# Nanobody mutations against a TPM domain-containing protein

Target, a TPM domain-containing protein from Pseudomonadota: MVNIKRWFRHAFMPPWRWRILFPQTVLGGIEKAVKHSEYQHGGELRFAVENALALGQVWQGISARQRAIEVFSNLRVWDTEQNSGVLIYVLLADREVHIVADRGIAKCVAQAEWDVVAEAMQKEYRRGDFLHGSLQGIERITVLLATYFPPGADNPNELSNKPVIVK

Starting nanobody (VHH), numbered sequentially rather than by an antibody scheme: EVQLVESGGGLVQAGGSLRLSCAASGRTSGIKYIGWFRQAPGKERTFVARIRWSDGSTYYADSVKGRFTISRDNAKNTVYLQMNSLKPEDTAIYYCAALVDASSEFEEVYWGQGTQVTVSS

The two are predicted to dock like this:
Amino acid sequence: MVNIKRWFRHAFMPPWRWRILFPQTVLGGIEKAVKHSEYQHGGELRFAVENALALGQVWQGISARQRAIEVFSNLRVWDTEQNSGVLIYVLLADREVHIVADRGIAKCVAQAEWDVVAEAMQKEYRRGDFLHGSLQGIERITVLLATYFPPGADNPNELSNKPVIVK
Amino acid sequence: EVQLVESGGGLVQAGGSLRLSCAASGRTSGIKYIGWFRQAPGKERTFVARIRWSDGSTYYADSVKGRFTISRDNAKNTVYLQMNSLKPEDTAIYYCAALVDASSEFEEVYWGQGTQVTVSS
Repeated sequence: MVNIKRWFRHAFMPPWRWRILFPQTVLGGIEKAVKHSEYQHGGELRFAVENALALGQVWQGISARQRAIEVFSNLRVWDTEQNSGVLIYVLLADREVHIVADRGIAKCVAQAEWDVVAEAMQKEYRRGDFLHGSLQGIERITVLLATYFPPGADNPNELSNKPVIVK
Repeated sequence: EVQLVESGGGLVQAGGSLRLSCAASGRTSGIKYIGWFRQAPGKERTFVARIRWSDGSTYYADSVKGRFTISRDNAKNTVYLQMNSLKPEDTAIYYCAALVDASSEFEEVYWGQGTQVTVSS
């Protein structure tokens, strides 16, 4: 069933909204935090921001969580080496944050633990604190990853540390 | 700022061939990868193939290996997907996507609007 209020939120989301909330200083801070995080665990961490869904996807009833899973899958195919990874996904039109882990990590860390972090990030975002909320989220995810996936001797970085803007 | 336009879709009988094109325009400097994804009715969008811009290396989903070939035109910002030995299960909307190194701080992913491929038995 199509939620009409949701449809309008996505339809009328200004295409430049992400630039206001995640300016280069915020994105740079996120990139550095993800880079620093990788020294503390053996997994991979990515950060993605999407302004709004395509209206066909809203019509199909695609949830922000379903979209996060799709974006995670899509980002992993650009590089051919695949490590266990976690995606932080932000959908601005729905004002939702979702954290998605691949199967290897999901065996060790329950989705509920990621969801607690995502909820805390959403709370900071509602206050307008996008840099602070993002950095706190990355830090808490890093603790979870370091607990179950300590860094290896070579501590490889096989994925980009840059946040991704999904257009 | 990057626009991707797919073309070449259509109706074809099983065993036939189609060639899809993806034309990139706008600020195309910084393209790292261009690839193809597809979405069958009622299913999630899945990976098909991608080509790395720096060295032309290719990577394919297992379901299309040996049947599909991704390539680029060196003189154009255009990527092709040659689809041979098509099967009814290849029926989907095919989307072009680009990963772009937008700045020292972030990357962007752009999507085309898709082109329909229908393979009849």

All structures and rankings here came from computed predictions, and no affinity was measured.

## 1. F106L and E108R

In the binder's CDR3, F106 lay against target W18, Q24, L27, P163 and I165, while E108 touched target I165 and formed a salt bridge with K167. The mutant ranked worse than the starting design, which remained the incumbent. L106 no longer reached target Q24 or P163, and R108 lost the salt bridge and sat near the target's positive R19. Reduced packing and charge repulsion may both have contributed.

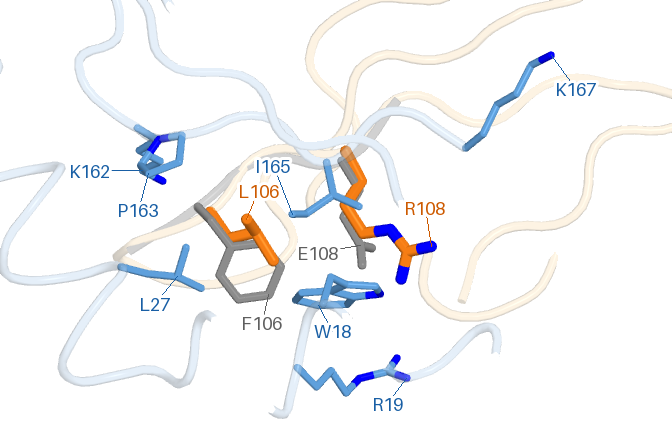
F106L and E108R near target W18, R19, L27 and K167, with old side chains gray, new ones orange and target residues blue. Only one of the repeated predictions is pictured each time, with dashes for its possible hydrogen bonds; the text goes by what most predictions agree on, which may be fewer bonds.

## 2. Y33R and S103D

Y33 in CDR1 rested on target W78 and hydrogen-bonded to its backbone, and S103 in CDR3 made a backbone hydrogen bond to target K162. Predicted affinity was far lower. Both new residues kept those contacts, and D103 added a hydrogen bond to target Q24. The cost may have been indirect, as binder R50 lost its bond to target W78 and CDR3 lost some packing against target V164 and I165.

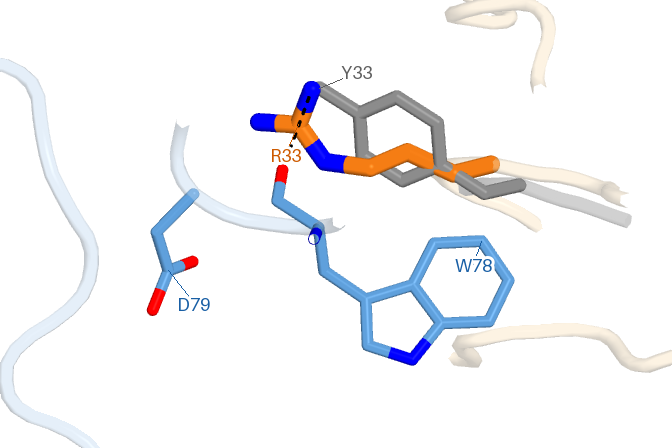
Y33R beside target W78 and D79.

## 3. Y33K and E107I

Binder Y33 contacted target W78. E107 in CDR3 formed a salt bridge with target R46, a hydrogen bond to S160 and backbone bonds with P163 and I165. Together the mutations were predicted to weaken binding. K33 gained a salt bridge with target D79, and I107 kept the backbone pairing, but its nonpolar side chain could not bond to target R46 or S160. That loss plausibly outweighed the gain.

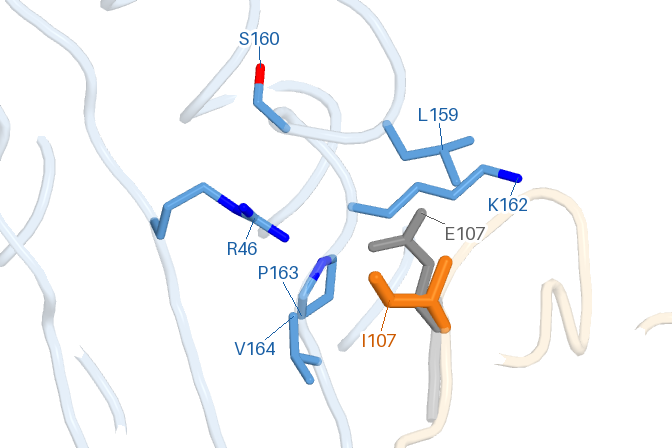
E107I among target R46, S160, K162 and P163.

## 4. Y33F and F106L

Binder Y33 bonded to the backbone of target W78, and F106 covered the patch around target W18 and L27. This mutant was expected to be a weaker binder. Lacking a hydroxyl, F33 kept the packing but lost the hydrogen bond, while L106 again fell short of target Q24 and P163. Either loss could have accounted for the result.

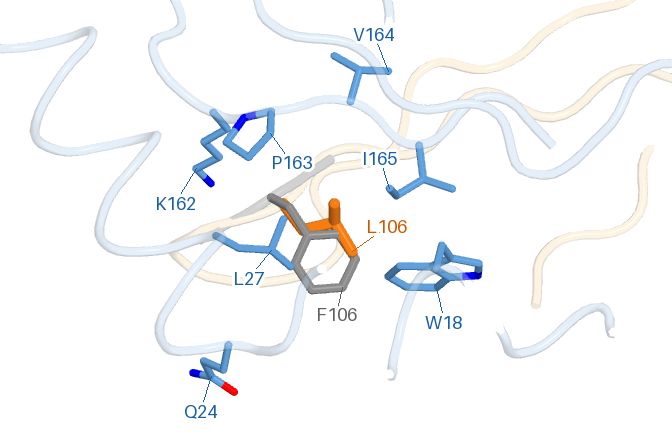
F106L with target W18, Q24, L27, P163 and I165.

## 5. Y33K, S54R, E105S and F106L

Alongside the binder's aromatic Y33 and F106, this set replaced S54 in CDR2, which had no stable target contact, and E105 in CDR3, which leaned on the target helix at L27 and G28. It ranked worse. R54 stayed unengaged and S105 bonded to target Q24, but L106 covered less surface and binder R50 let go of target W78. Removing the two rings was a possible cause, though neither change was isolated.

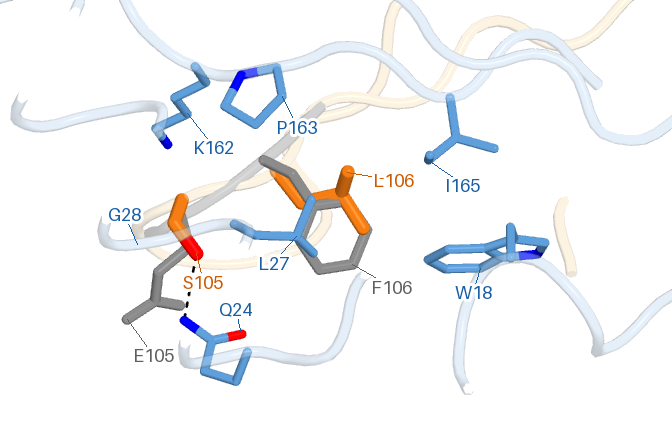
F106L and E105S near target W18, Q24, L27 and G28.

## 6. A97F and Y110Q

At the ends of CDR3, the small A97 touched target W78, and Y110 lay along target K167. The pair was predicted to diminish binding greatly. No reliable pose emerged, so the new contacts were unknown. Phenylalanine may have been too bulky for the space beside target W78, but the lost tyrosine could also have mattered.

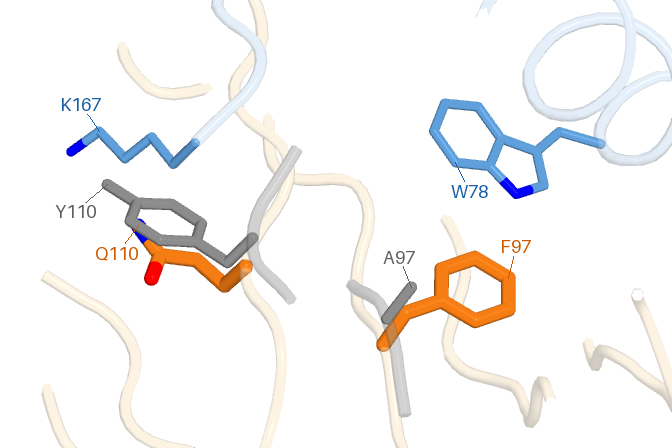
A97F and Y110Q with target W78 and K167.

## 7. G35L and F106I

G35 in CDR1 only grazed target W78, whereas binder F106 was well seated by target W18 and L27. The ranking was essentially unchanged, and the incumbent stayed. The nanobody was modelled in a different pose, with L35 on target A146 and I106 on target A112 and V116. The tie therefore said little about how either residue suited the original site.

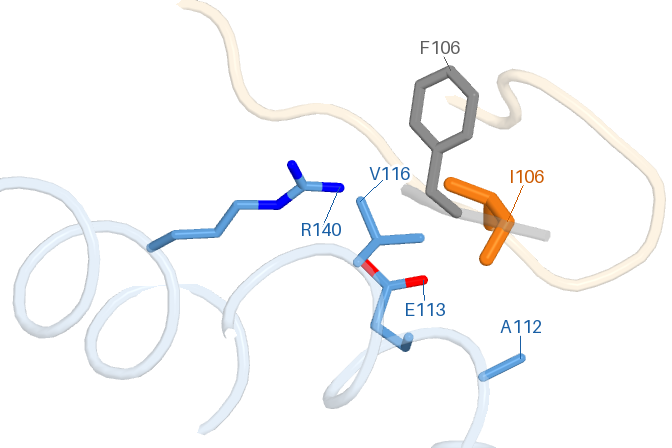
F106I near target A112, E113, V116 and R140, with the old binder laid onto the new pose.

## 8. R50V, E105R, F106M and E107Y

R50 in CDR2 packed against target W78 and bonded to its backbone. Binder residues 105 to 107 spanned target L27, W18, R46 and the stretch from S160 to I165. The mutant ranked far worse and could not be placed with confidence. Probably too many anchors went at once, including the acid that paired with target R46.

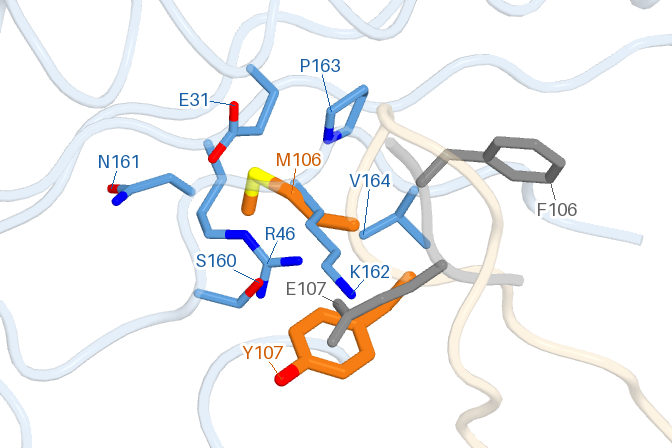
E107Y and F106M near target R46, S160 and P163, with the mutant laid onto the earlier design's pose.

## 9. Y33Q and G35V

Both CDR1 residues faced target W78, Y33 closely and G35 marginally. A much weaker binder was predicted. Q33 retained the backbone hydrogen bond and V35 now packed against target W78, but binder R50 lost its hold on that residue and binder F37 left target V77. The added bulk at position 35 may have displaced these neighbours.

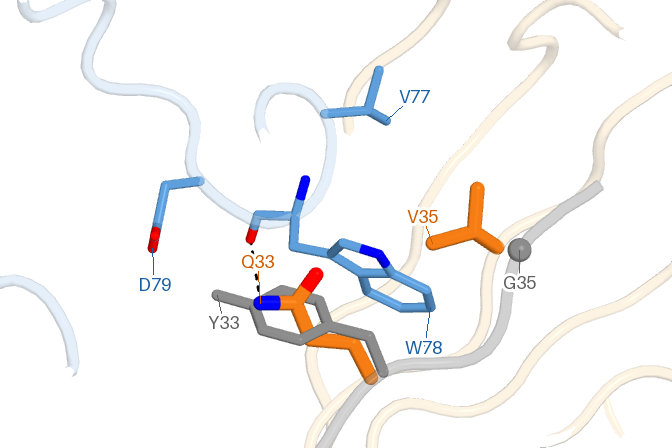
Y33Q and G35V beside target V77, W78 and D79.

## 10. R52K, S103D, S104G and F106L

R52 in CDR2 made no lasting contact. In CDR3, S103 bonded to target K162, S104 brushed it, and F106 occupied the patch by target W18. Predicted affinity was much lower, and the model gave no trustworthy pose. Glycine may have loosened the loop while leucine reduced its packing, but there were no contacts to confirm this.

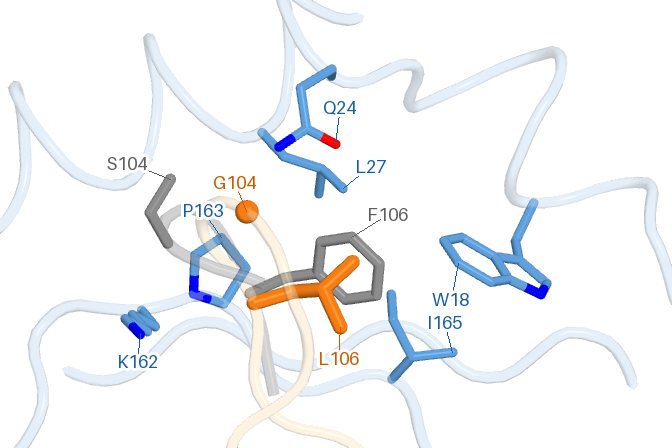
F106L and S104G with target W18, L27, K162 and P163.

## 11. E105D and V109E

Binder E105 sat on target L27 and G28. V109 in CDR3 touched target V164 and paired its backbone with I165 and K167. These mutations were predicted to weaken binding severely, and the pose was uncertain. A likely reason was the cost of putting a charge at position 109, against a largely hydrophobic surface.

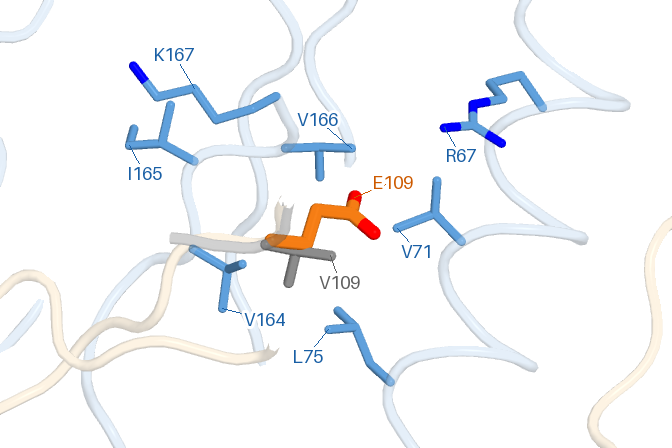
V109E near target V71, L75, V164 and V166, with the mutant laid onto the earlier design's pose.

## 12. Y59H, A97T, E105N and V109L

Y59 in CDR2 touched target T80. In CDR3, A97 met target W78, E105 met L27 and G28, and V109 met V164. The mutant ranked better and became the incumbent, carrying all four mutations forward.

T97 added a hydrogen bond to target N74. L109 kept the backbone pairing and reached target N74, W78 and V166, bridging a helix and a strand. N105 packed as before, and H59 had no regular contact. The new hydroxyl and the longer hydrophobic side chain were plausible contributors, although neither was tested alone.

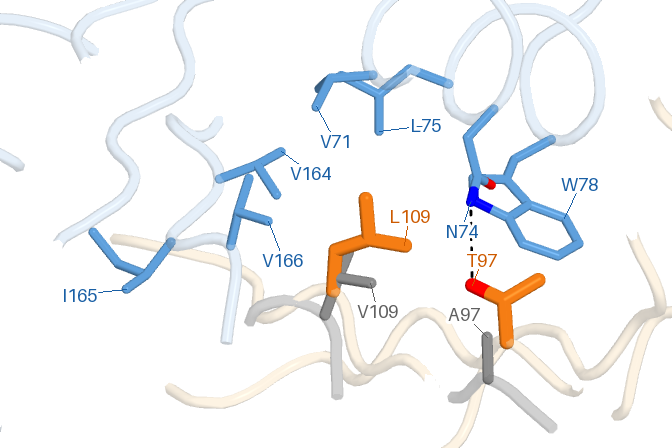
V109L and A97T among target N74, W78, V164 and V166.

## 13. G35P and Y110D

Binder G35 lay at the edge of target W78, and Y110 rested against target K167. The mutant ranked far worse than the new incumbent and had no dependable pose. Proline may have distorted the backbone at position 35. Aspartate, though opposite in charge to the target's lysine, could offer none of the ring's packing surface.

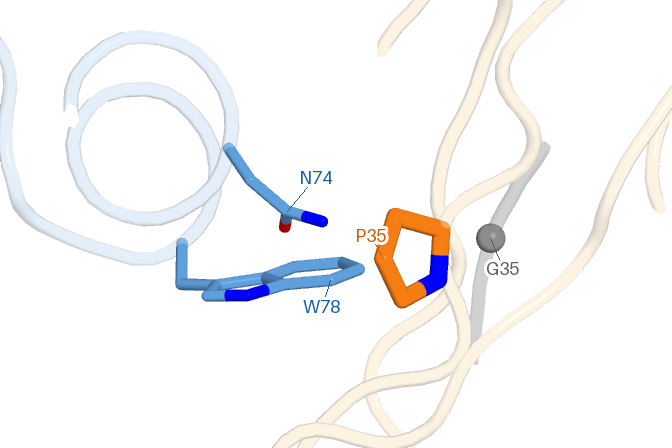
G35P near target N74 and W78, with the mutant laid onto the earlier design's pose.

## 14. L99M and F106Y

In CDR3, L99 touched target W78, and F106 contacted target W18, L27, P163 and I165. The pair was predicted to boost binding, and both entered the incumbent. M99 extended to target V164, and Y106 preserved the ring's contacts, including the one with P163 that leucine had lost. Binder R50 picked up target V77, while T97 and L109 came away from target W78. The gain may have reflected this repacking, but it could not be assigned to either mutation.

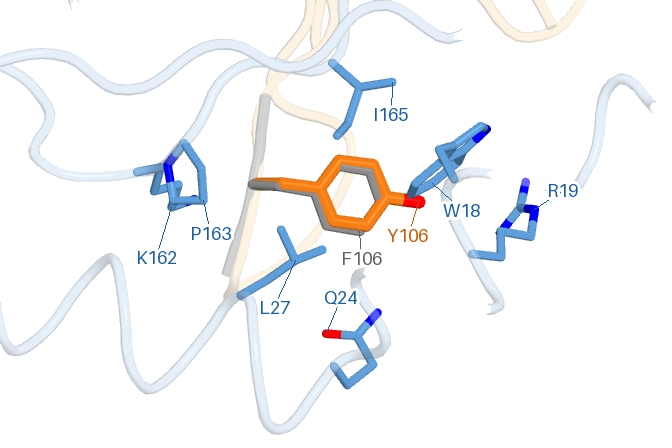
F106Y against target W18, L27, P163 and I165.

## 15. T97L and E107D

Binder T97 hydrogen-bonded to target N74, and E107 engaged target R46 and S160. This mutant was expected to be a far weaker binder. L97 traded its hydrogen bond for packing against target W78. D107 formed a salt bridge with target K162 but no longer reached R46 or S160, suggesting that length mattered at this position as well as charge.

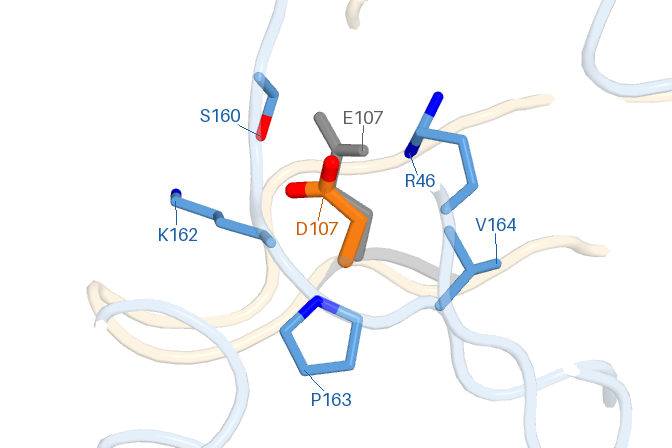
E107D with target R46, S160 and K162.

## 16. R50L and Y110N

Binder R50 lay against target V77 and W78 and bonded to their backbones, while Y110 touched target K167. Predicted affinity fell steeply. L50 turned up on a different surface, at target F8 and F12, and N110 had no consistent partner. Losing contacts on both sides of the site probably destabilized the original pose.

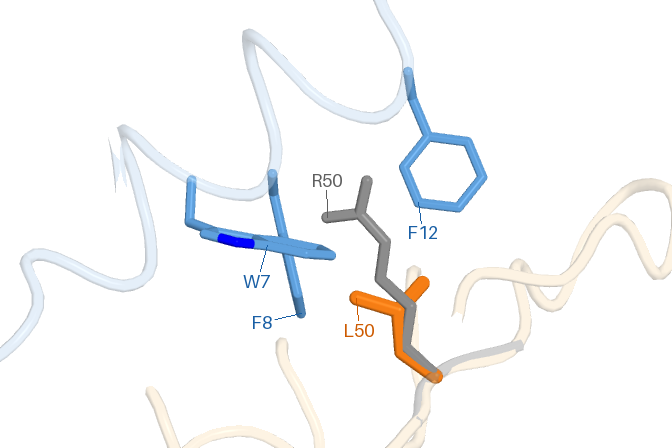
R50L near target W7, F8 and F12, with the old binder laid onto the new pose.

## 17. R52E and M99L

Binder R52 had no stable target contact, and M99, here returned to leucine, touched target W78 and V164. The mutations were predicted to strengthen binding, and both were kept. E52 only skimmed target W78, while L99 settled on target L75. Binder Y33 now bonded to target N74, and W111 gained target R67, although F37 and R50 lost target V77. The charge reversal may have acted indirectly through this rearrangement, since its own contacts did not explain the gain.

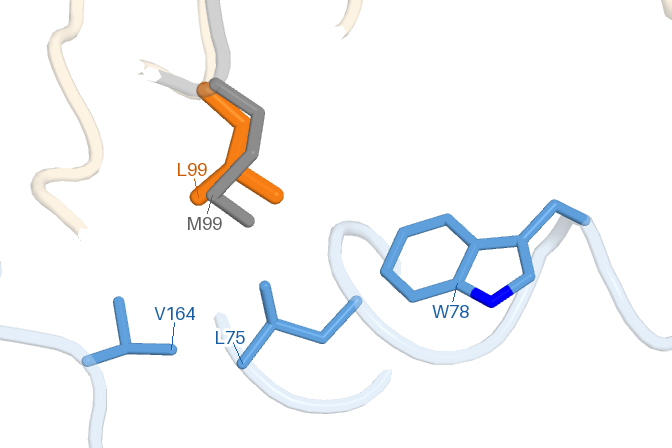
M99L among target L75, W78 and V164.

## The final design

Mutant 17 was the best overall and ranked far better than the start. It carried R52E, Y59H, A97T, E105N, F106Y and V109L, and its interface was predicted with confidence.

Final sequence: EVQLVESGGGLVQAGGSLRLSCAASGRTSGIKYIGWFRQAPGKERTFVARIEWSDGSTHYADSVKGRFTISRDNAKNTVYLQMNSLKPEDTAIYYCTALVDASSNYEELYWGQGTQVTVSS

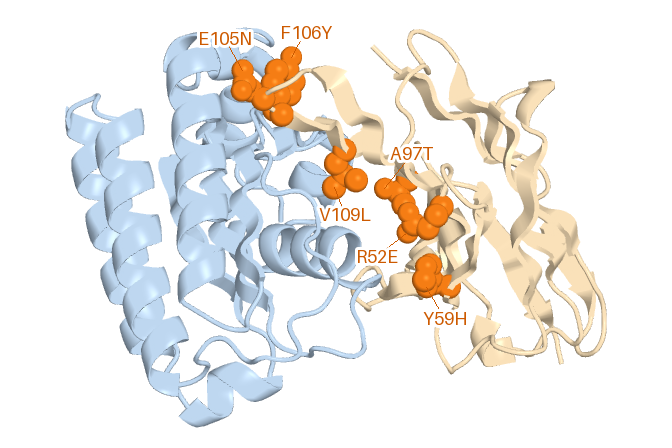
The whole final complex, with the target pale blue, the binder pale orange and side chains that differ from the start as orange spheres.

## What the predictions favored

The predictions favored a CDR3 whose backbone paired with target P163, I165 and K167 through binder positions 107 and 109. Glutamate suited 107, where it reached target R46 and S160 as aspartate and isoleucine did not. A hydrophobic residue suited 109, with leucine in the best designs. At 106, phenylalanine or tyrosine covered target W18, L27, P163 and I165. Binder D101 and E108 supplied acids for target K162 and K167, and binder Y110 laid its ring along K167.

Around target N74 to W78, the preferred binder kept Y33 for hydrogen bonding, F37, F47 and W111 for aromatic packing, and R50 against the target's tryptophan. It also had a small residue at 97, where threonine could bond to target N74.

Lower-ranked mutants included those with bulk at binder position 97, valine or proline at 35, aspartate at 103, leucine at 106, arginine at 108, an acid at 109, or any replacement tried for Y33, R50, E107 or Y110. Because every mutant combined mutations, the case for avoiding each one remained an inference.